# Side-chain replacements in a minibinder against a WYL domain-containing protein

The target is a WYL domain-containing protein from Acetobacteraceae.

Target sequence: MSVESTLRDAIQKKVVVGFTFDGKNYIGSPHALGERDGTTQVMIYRGEDAHEKRVPPMGEWSVLPLANISDIRLLPGEAFHVGHPDAKAEKDLHKITLRVA

Starting binder sequence: SRARIERRIAELEAQIEPLDREDDALKARRRELTEQLVELEDAGDESAATQAREREIYAEDAVTHDQLEAVSDLEAPLYRQLDEAEEALARS

Predicted structure:
């Protein structure tokens, strides 16, 4: 299953994902897919996290290119986080094709 | 004209800059609280004192969360106006 297909499934079902980005492991709640700089990106609520086994207790928004995401997996036992409003993070994501309901 | 649109963009960016700086500082504080929480978990101490400290960290983070929301409320209309100006510049 591709990174994009897994993220679409997670967004539709409000499921937490684990993934690798820049050689580090993360856990996050993906909220939206769209474009930035002509590439597909995901807006995801995550933190720098030493707790790879569970959703981070306090997180932040990231907008990440899918091309740099690997080893993605669904974590259905983890609580999905709605995060905080973050206009700064949201400004960079355009042409949103999918967002949590 | 392009020059007028460029001045509008610069004005919006000047208004956004201090809010972005406050947002950055609040996020840095949140990361500090997360690091403290991770350190307590890594120590494995389940004492009442450790649990009380964890609750204090979560309580402080709740304040930080509200402050991040307030900054976002101020930034949202400015970023919307900036998007509009940038689109107008692209068409000029």
């Amino acid at each position: 299953m591709s990174v994009e297909s897994t993220l679409r499934d997670a967004i539709q079902k409000k499921v937490v994902v684990g993934f690798t980005f820049d050689g580090k492991n993360y856990i996050g709640s993906p909220h939206a897919l769209g474009e930035r700089d002509g590439t597909t990106q995901v807006m995801i609520y995550r933190g720098e996290d030493a707790h790879e086994k569970r959703v981070p207790p306090m997180g932040e928004w990231s907008v990440l290119p899918l091309a740099n995401i690997s080893d993605i997996r669904l974590l259905p036992g983890e609580a999905f986080h709605v995060g905080h409003p973050d206009a700064k993070a949201e400004k960079d994501l355009h042409k949103i094709t999918l967002r949590v309901a | 004209s392009r020059a007028r649109i460029e001045r509008r963009i610069a004005e919006l960016e000047a208004q956004i800059e201090p809010l972005d700086r406050e947002d950055d500082a609040l996020k840095a504080r949140r990361r500090e609280l997360t690091e403290q929480l991770v350190e307590l978990e890594d120590a494995g101490d389940e004492s009442a004192a450790t649990q009380a400290r964890e609750r204090e960290i979560y309580a402080e983070d709740a304040v930080t969360h509200d402050q991040l929301e307030a900054v976002s409320d101020l930034e949202a209309p400015l970023y919307r106006q900036l998007d509009e100006a940038e689109e107008a510049l692209a068409r000029s």

All structures and binding outcomes described here are computational predictions, not measurements.

1. We begin in the binder's first helix, with glutamine in place of Asp20, a residue that rests against the target's Lys88. The result is a large predicted loss, and the starting design remains the current lead. The variant has no reliable pose, so its contacts cannot be read. A likely explanation is that a negative charge beside this lysine is useful even without a salt bridge.

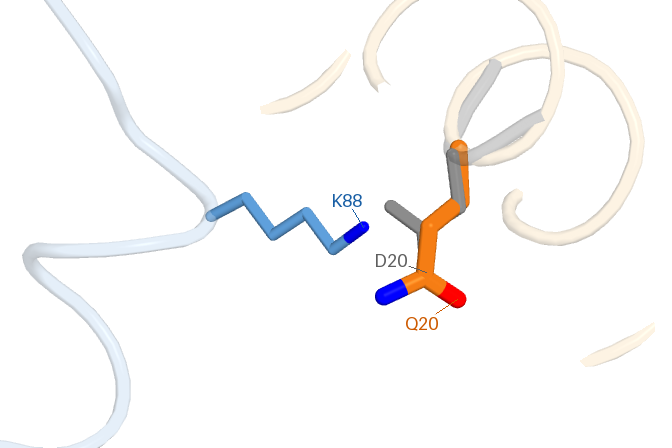
Glutamine in place of binder Asp20, overlaid on the earlier pose near target Lys88, with the old side chain gray, the new one orange and target residues blue. Each close-up shows one of several predicted models, with close polar atoms joined by dashes; the description keeps to bonds found in a majority of the models.

2. Next come aspartate in place of Glu41, which grazes the target's His51 and Arg54, and leucine in place of Tyr79, which reaches from the second helix to the target's Ala87, Lys88 and Lys91. This variant scores below the current lead and is set aside. Its placement is uncertain. Leucine may cover that helical patch less well than a broad aromatic ring, but either replacement could be responsible.

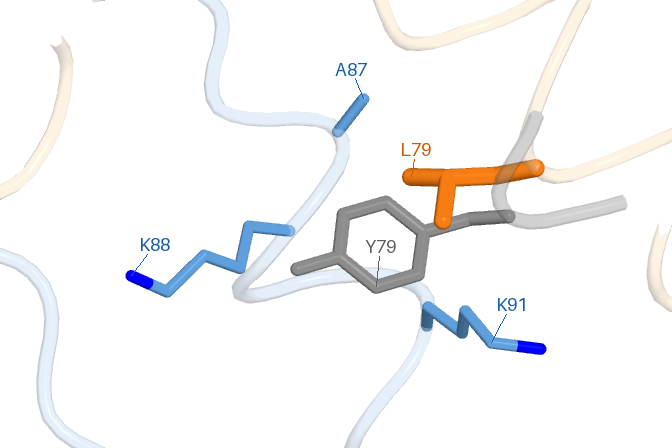
Leucine in place of binder Tyr79, with target Ala87, Lys88 and Lys91.

3. Now take asparagine in place of Asp24 and methionine in place of Lys27. These first-helix residues form salt bridges with the target's Lys88 and Asp86, respectively. Predicted binding is sharply reduced, and neither replacement is kept. No dependable pose emerges. Both new side chains are neutral, so the loss of complementary charges is a plausible cause.

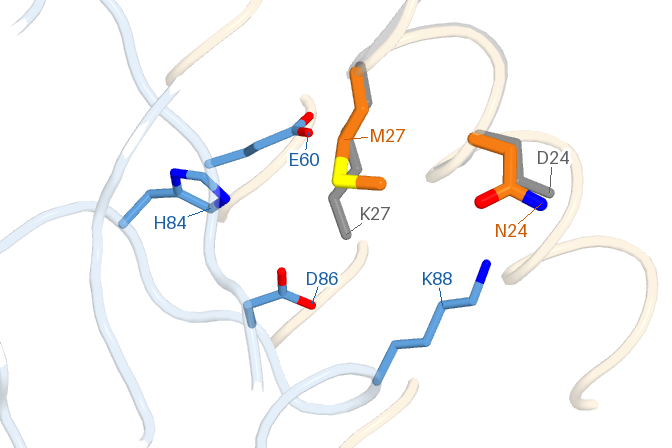
Methionine in place of binder Lys27 and asparagine in place of Asp24, overlaid on the earlier pose with target Glu60, His84, Asp86 and Lys88.

4. On the second helix, we have valine in place of His65 and methionine in place of Ser72. His65 lies against the target's His84, while Ser72 touches target Pro85 and Asp86 and hydrogen-bonds to the backbone of Asp86 and Ala87. The pair is computed to be strongly unfavorable and is dropped. With no trustworthy pose, we can only infer why: methionine is long and lacks serine's hydroxyl, and valine offers no ring to His84.

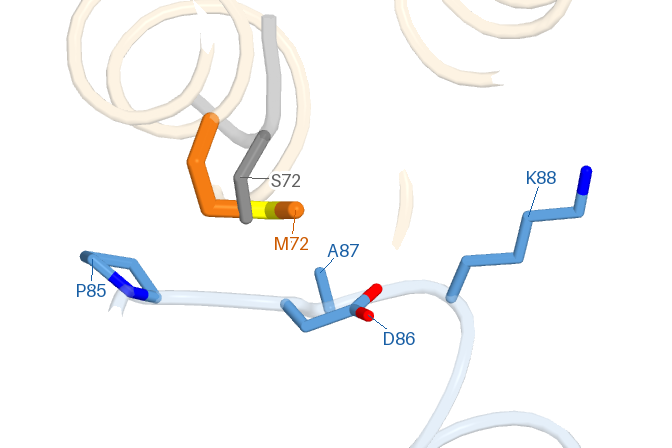
Methionine in place of binder Ser72, with target Pro85, Asp86, Ala87 and Lys88.

5. Asparagine in place of Asp24 returns, this time with isoleucine in place of Leu37. The aspartate pairs with the target's Lys88, and the leucine touches the target's Met58. The variant is inferior by the score, so the current lead stands. The binding geometry is unresolved. Both variants carrying Asn24 lose ground, which suggests that the salt bridge matters, although neither tests it alone.

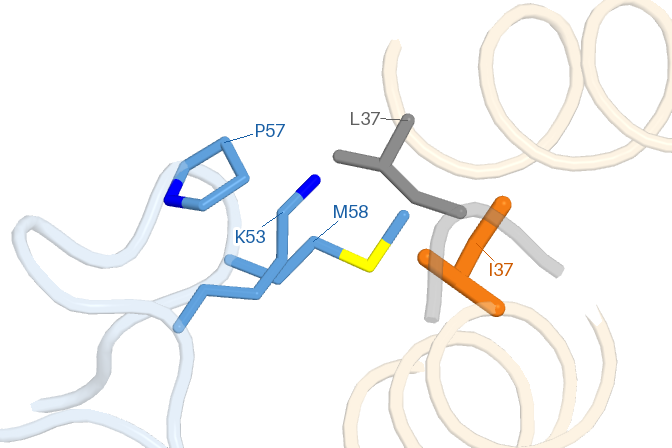
Isoleucine in place of binder Leu37, with target Lys53, Pro57 and Met58.

6. Consider isoleucine in place of Thr34, which only brushes the target's Met58, together with valine in place of Ser72, the hydrogen-bond partner of the target's backbone at Asp86 and Ala87. This scores far below the current lead and is discarded. The binder cannot be placed with confidence. Valine, like methionine, lacks a hydroxyl, so position 72 may need a small polar group, though a second replacement clouds both results.

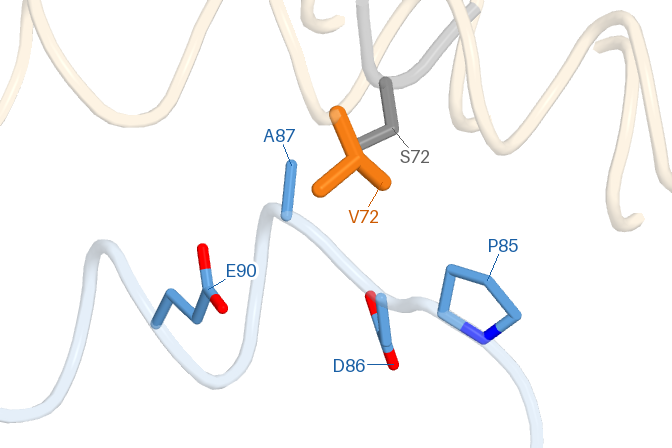
Valine in place of binder Ser72, with target Pro85, Asp86, Ala87 and Glu90.

7. Here we have histidine in place of Asp20, beside the target's Lys88, and isoleucine in place of Leu33, which leans on the target's Met58. A large predicted loss follows, and the starting design stays. There is no credible pose to inspect. Histidine, like glutamine, removes the negative charge at position 20, which fits the earlier inference, but the isoleucine may contribute too.

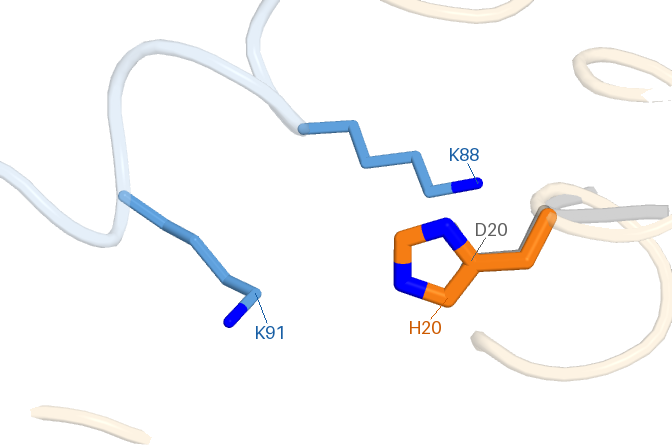
Histidine in place of binder Asp20, overlaid on the earlier pose with target Lys88 and Lys91.

8. This variant has glutamine in place of Glu75, a second-helix residue in light contact with the target's Ala87 and Lys88. Predicted binding is improved, and it becomes the current lead. Gln75 touches the same residues just as lightly. Elsewhere, binder Leu33 leaves target Met58, and binder Tyr58 leaves target Pro57. These contacts do not explain the gain.

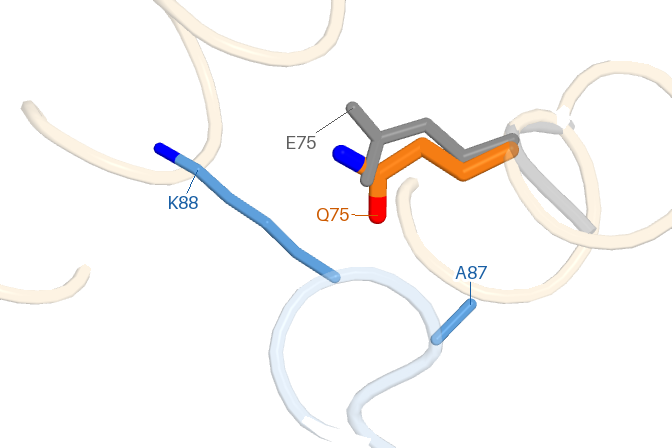
Glutamine in place of binder Glu75, with target Ala87 and Lys88.

9. With Gln75 carried forward, we turn to isoleucine in place of Leu68, which sits against the target's His84. The replacement is computed to be highly unfavorable and is not retained. No convincing pose is found. The two side chains are isomers, so shape is the likely issue: branching next to the backbone may crowd the neighbors or suit the helix less well.

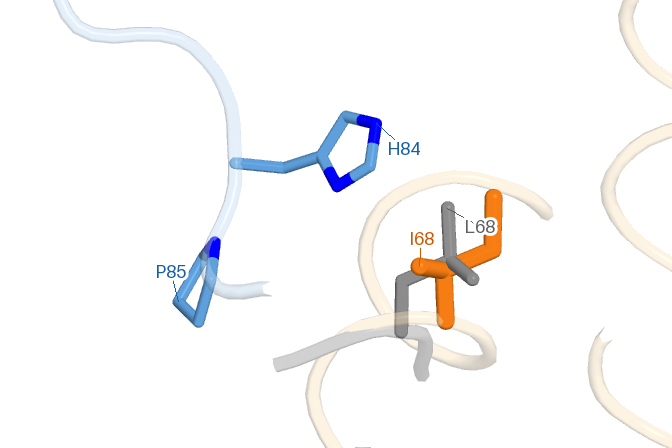
Isoleucine in place of binder Leu68, with target His84 and Pro85.

10. Still on the second helix, take valine in place of Thr50, which has no lasting contact with the target, and isoleucine in place of Glu69, which touches the target's Pro85. The pair gives a predicted gain, and both join the current lead. Ile69 meets target His84 as well as Pro85, while Val50 stays out of the interface. Binder Asp83 gains a salt bridge to target Lys91, and binder Leu68 loses its contact with His84. A nonpolar side chain probably suits the histidine and proline rings better than glutamate, but its effect is not isolated.

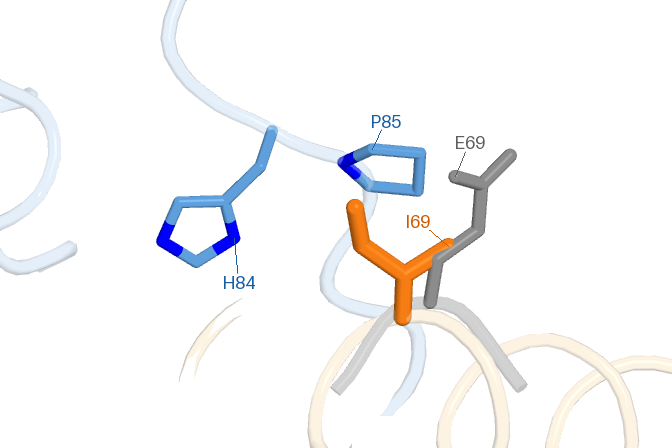
Isoleucine in place of binder Glu69, with target His84 and Pro85.

11. Next are glutamate in place of Gln75, which skims the target's Ala87 and Lys88, and serine in place of Asp83, the partner of the target's Lys91. Predicted binding is reduced, so the current lead holds. Glu75 keeps the faint contacts, Ser83 makes no consistent contact, and binder Ser72 gains packing against target Asp86. Undoing the earlier favorable replacement at position 75 could account for the loss, so we cannot simply blame the missing salt bridge.

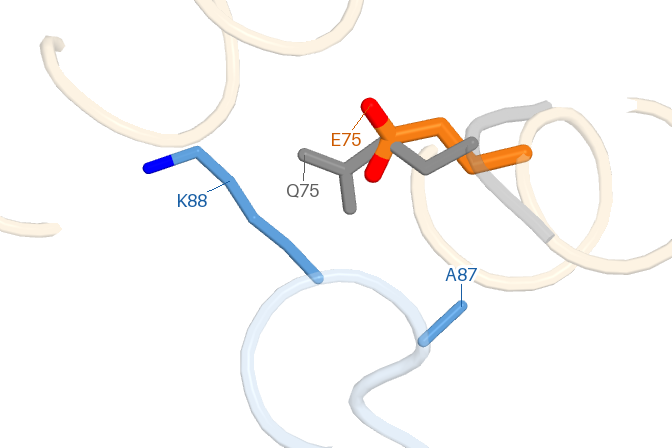
Glutamate in place of binder Gln75, with target Ala87 and Lys88.

12. Now we have aspartate in place of Glu41, currently without a stable target contact, and arginine in place of Asp61, a second-helix residue lying against the target's Pro57. The variant scores below the current lead and is dropped. Yet Asp41 forms a salt bridge with target Arg54, and Arg61 hydrogen-bonds to the backbone of target Pro56 and touches Met58. Those contacts do not explain the loss, though a positive charge may be poorly suited to a target loop bearing Lys53 and Arg54.

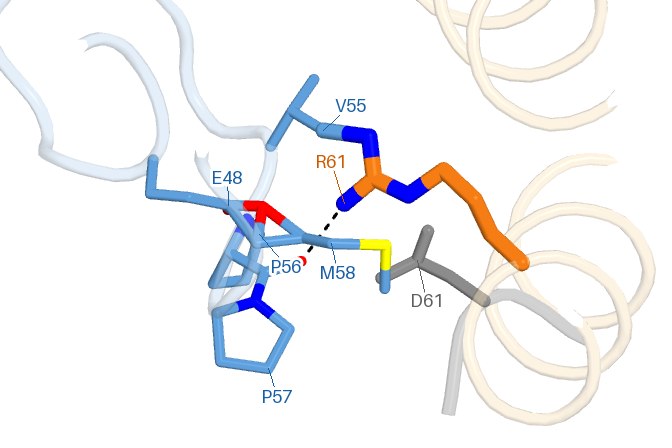
Arginine in place of binder Asp61, with target Glu48, Val55, Pro56, Pro57 and Met58.

13. Aspartate in place of Glu41 appears again, now with leucine in place of Asp61. As before, Glu41 has no regular partner and Asp61 touches the target's Pro57. This variant is superior by the score and becomes the current lead. Leu61 rests on Pro57, and Asp41 makes no persistent contact. Binder Leu37 also reaches Pro57, while binder Arg30 loses its hydrogen bond to the backbone of target Gly59. The previous variant differs only at position 61, so leucine is favored over arginine, probably because it gives the proline ring a nonpolar neighbor.

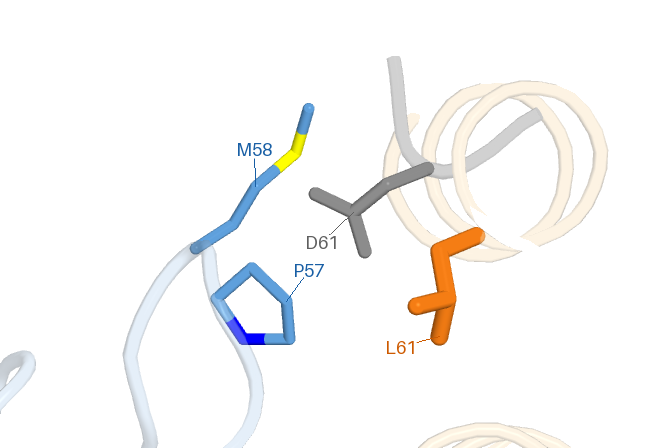
Leucine in place of binder Asp61, with target Pro57 and Met58.

14. We move to phenylalanine in place of Tyr58, which is back against the target's Pro57, and valine in place of Glu87, which grazes the target's Lys95 from late in the second helix. The outcome is a predicted loss, and neither is kept. Phe58 still touches Pro57, and Val87 has no steady partner. Binder Asp41 gains a salt bridge to target Lys53, while binder Asp83 loses its bridge to target Lys91. The missing hydroxyl or the missing negative charge could be responsible.

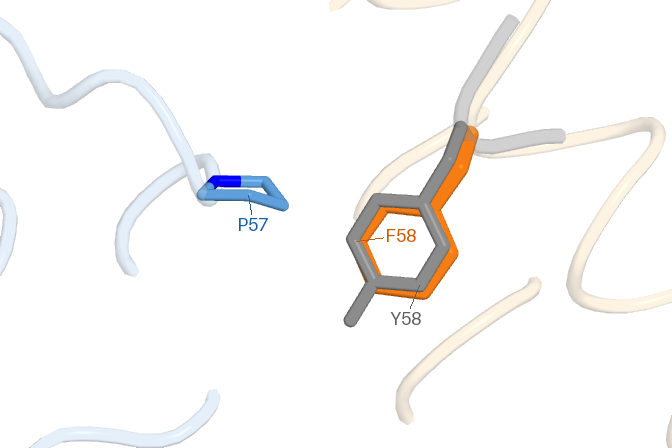
Phenylalanine in place of binder Tyr58, with target Pro57.

15. Back on the first helix, consider aspartate in place of Glu35, which forms a salt bridge with the target's Arg54. Predicted binding is essentially unchanged, and the current lead keeps its glutamate. The shorter Asp35 no longer holds a target contact, suggesting that this bridge adds little, as is common for ion pairs exposed to water.

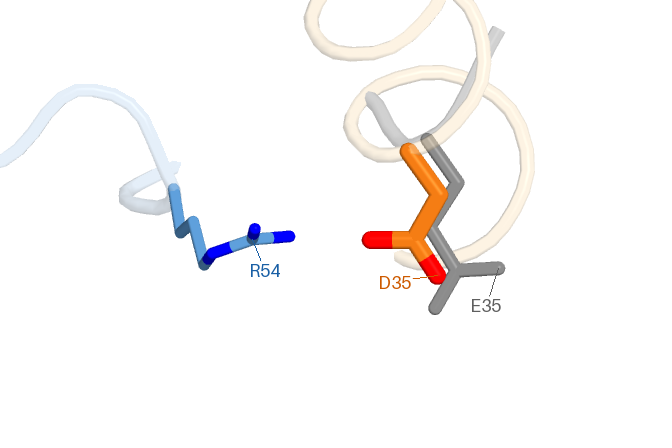
Aspartate in place of binder Glu35, with target Arg54.

16. Here is valine in place of Asp83, the second-helix residue paired with the target's Lys91. The variant scores about level with the current lead, which stays as it is. Val83 makes no lasting contact, so this salt bridge also appears dispensable. That points to position 75 as the likelier source of the loss in variant 11.

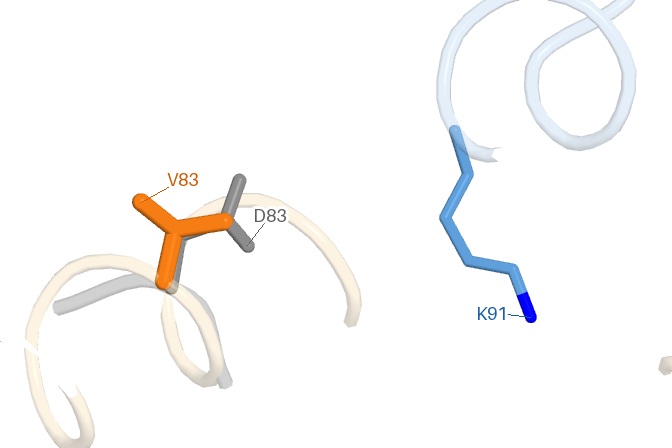
Valine in place of binder Asp83, with target Lys91.

17. Now take histidine in place of Arg30, which lies against the target's Pro56, and proline in place of Val38, which touches the target's Lys53 and Arg54. The pair is computed to be unfavorable and is not carried forward. The binder shifts on the target, with His30 meeting target Gly59 and Pro38 only brushing target His51. Binder Arg31 approaches the similarly charged target Arg46, and binder Leu37 leaves target Pro57. Proline may distort the first helix, although the histidine could also drive the shift.

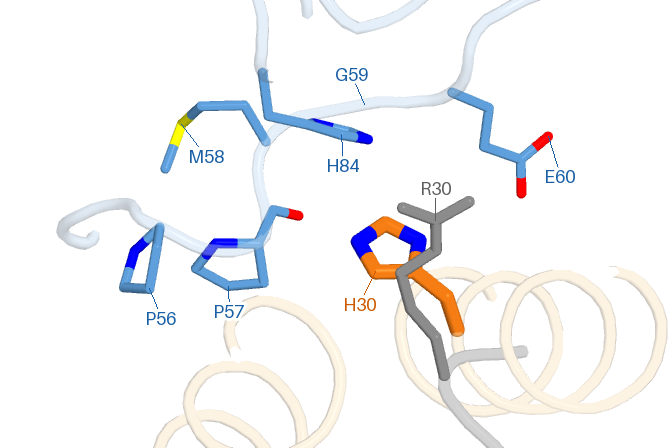
Histidine in place of binder Arg30, with target Pro56 through Glu60 and His84.

The best design overall is variant 13, which scores far above the start and has a confidently predicted interface. It carries aspartate in place of Glu41, valine in place of Thr50, leucine in place of Asp61, isoleucine in place of Glu69 and glutamine in place of Glu75.

Final binder sequence: SRARIERRIAELEAQIEPLDREDDALKARRRELTEQLVELDDAGDESAAVQAREREIYAELAVTHDQLIAVSDLQAPLYRQLDEAEEALARS

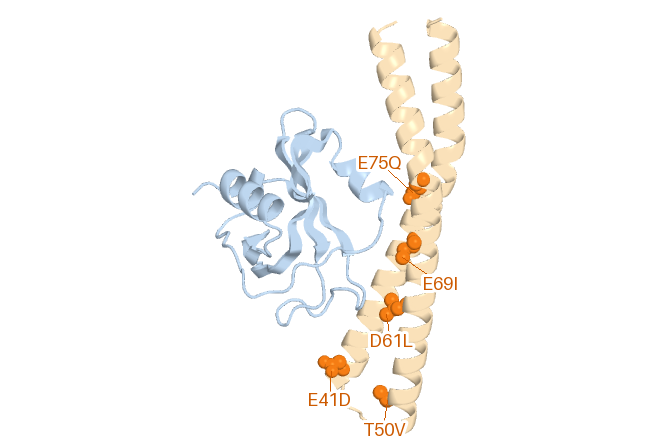
The whole final complex, with the target pale blue, the binder pale orange and the side chains that differ from the start as orange spheres.

So what does this target want from a binder? Around target Asp86 and Lys88, the predictions favor complementary charges: aspartates at binder positions 20 and 24, and lysine at 27. They also favor keeping the binder's small Ser72 against the backbone of target Ala87 and its aromatic Tyr79 across the target helix, with neutral glutamine at 75. Of these positions, only 20 and 75 are tested alone.

At the target's loops, the predictions favor largely nonpolar packing. Binder Leu37, Tyr58 and Leu61 gather around target Pro57, while binder His65 and Ile69 meet target His84 and Pro85. The salt bridges from binder positions 35 and 83 appear optional.

The predictions argue against removing the binder's charge at 20, and against isoleucine at 68 or arginine at 61. With less certainty, because the replacements come in pairs, they also disfavor a larger nonpolar residue at 72 and proline within the first helix.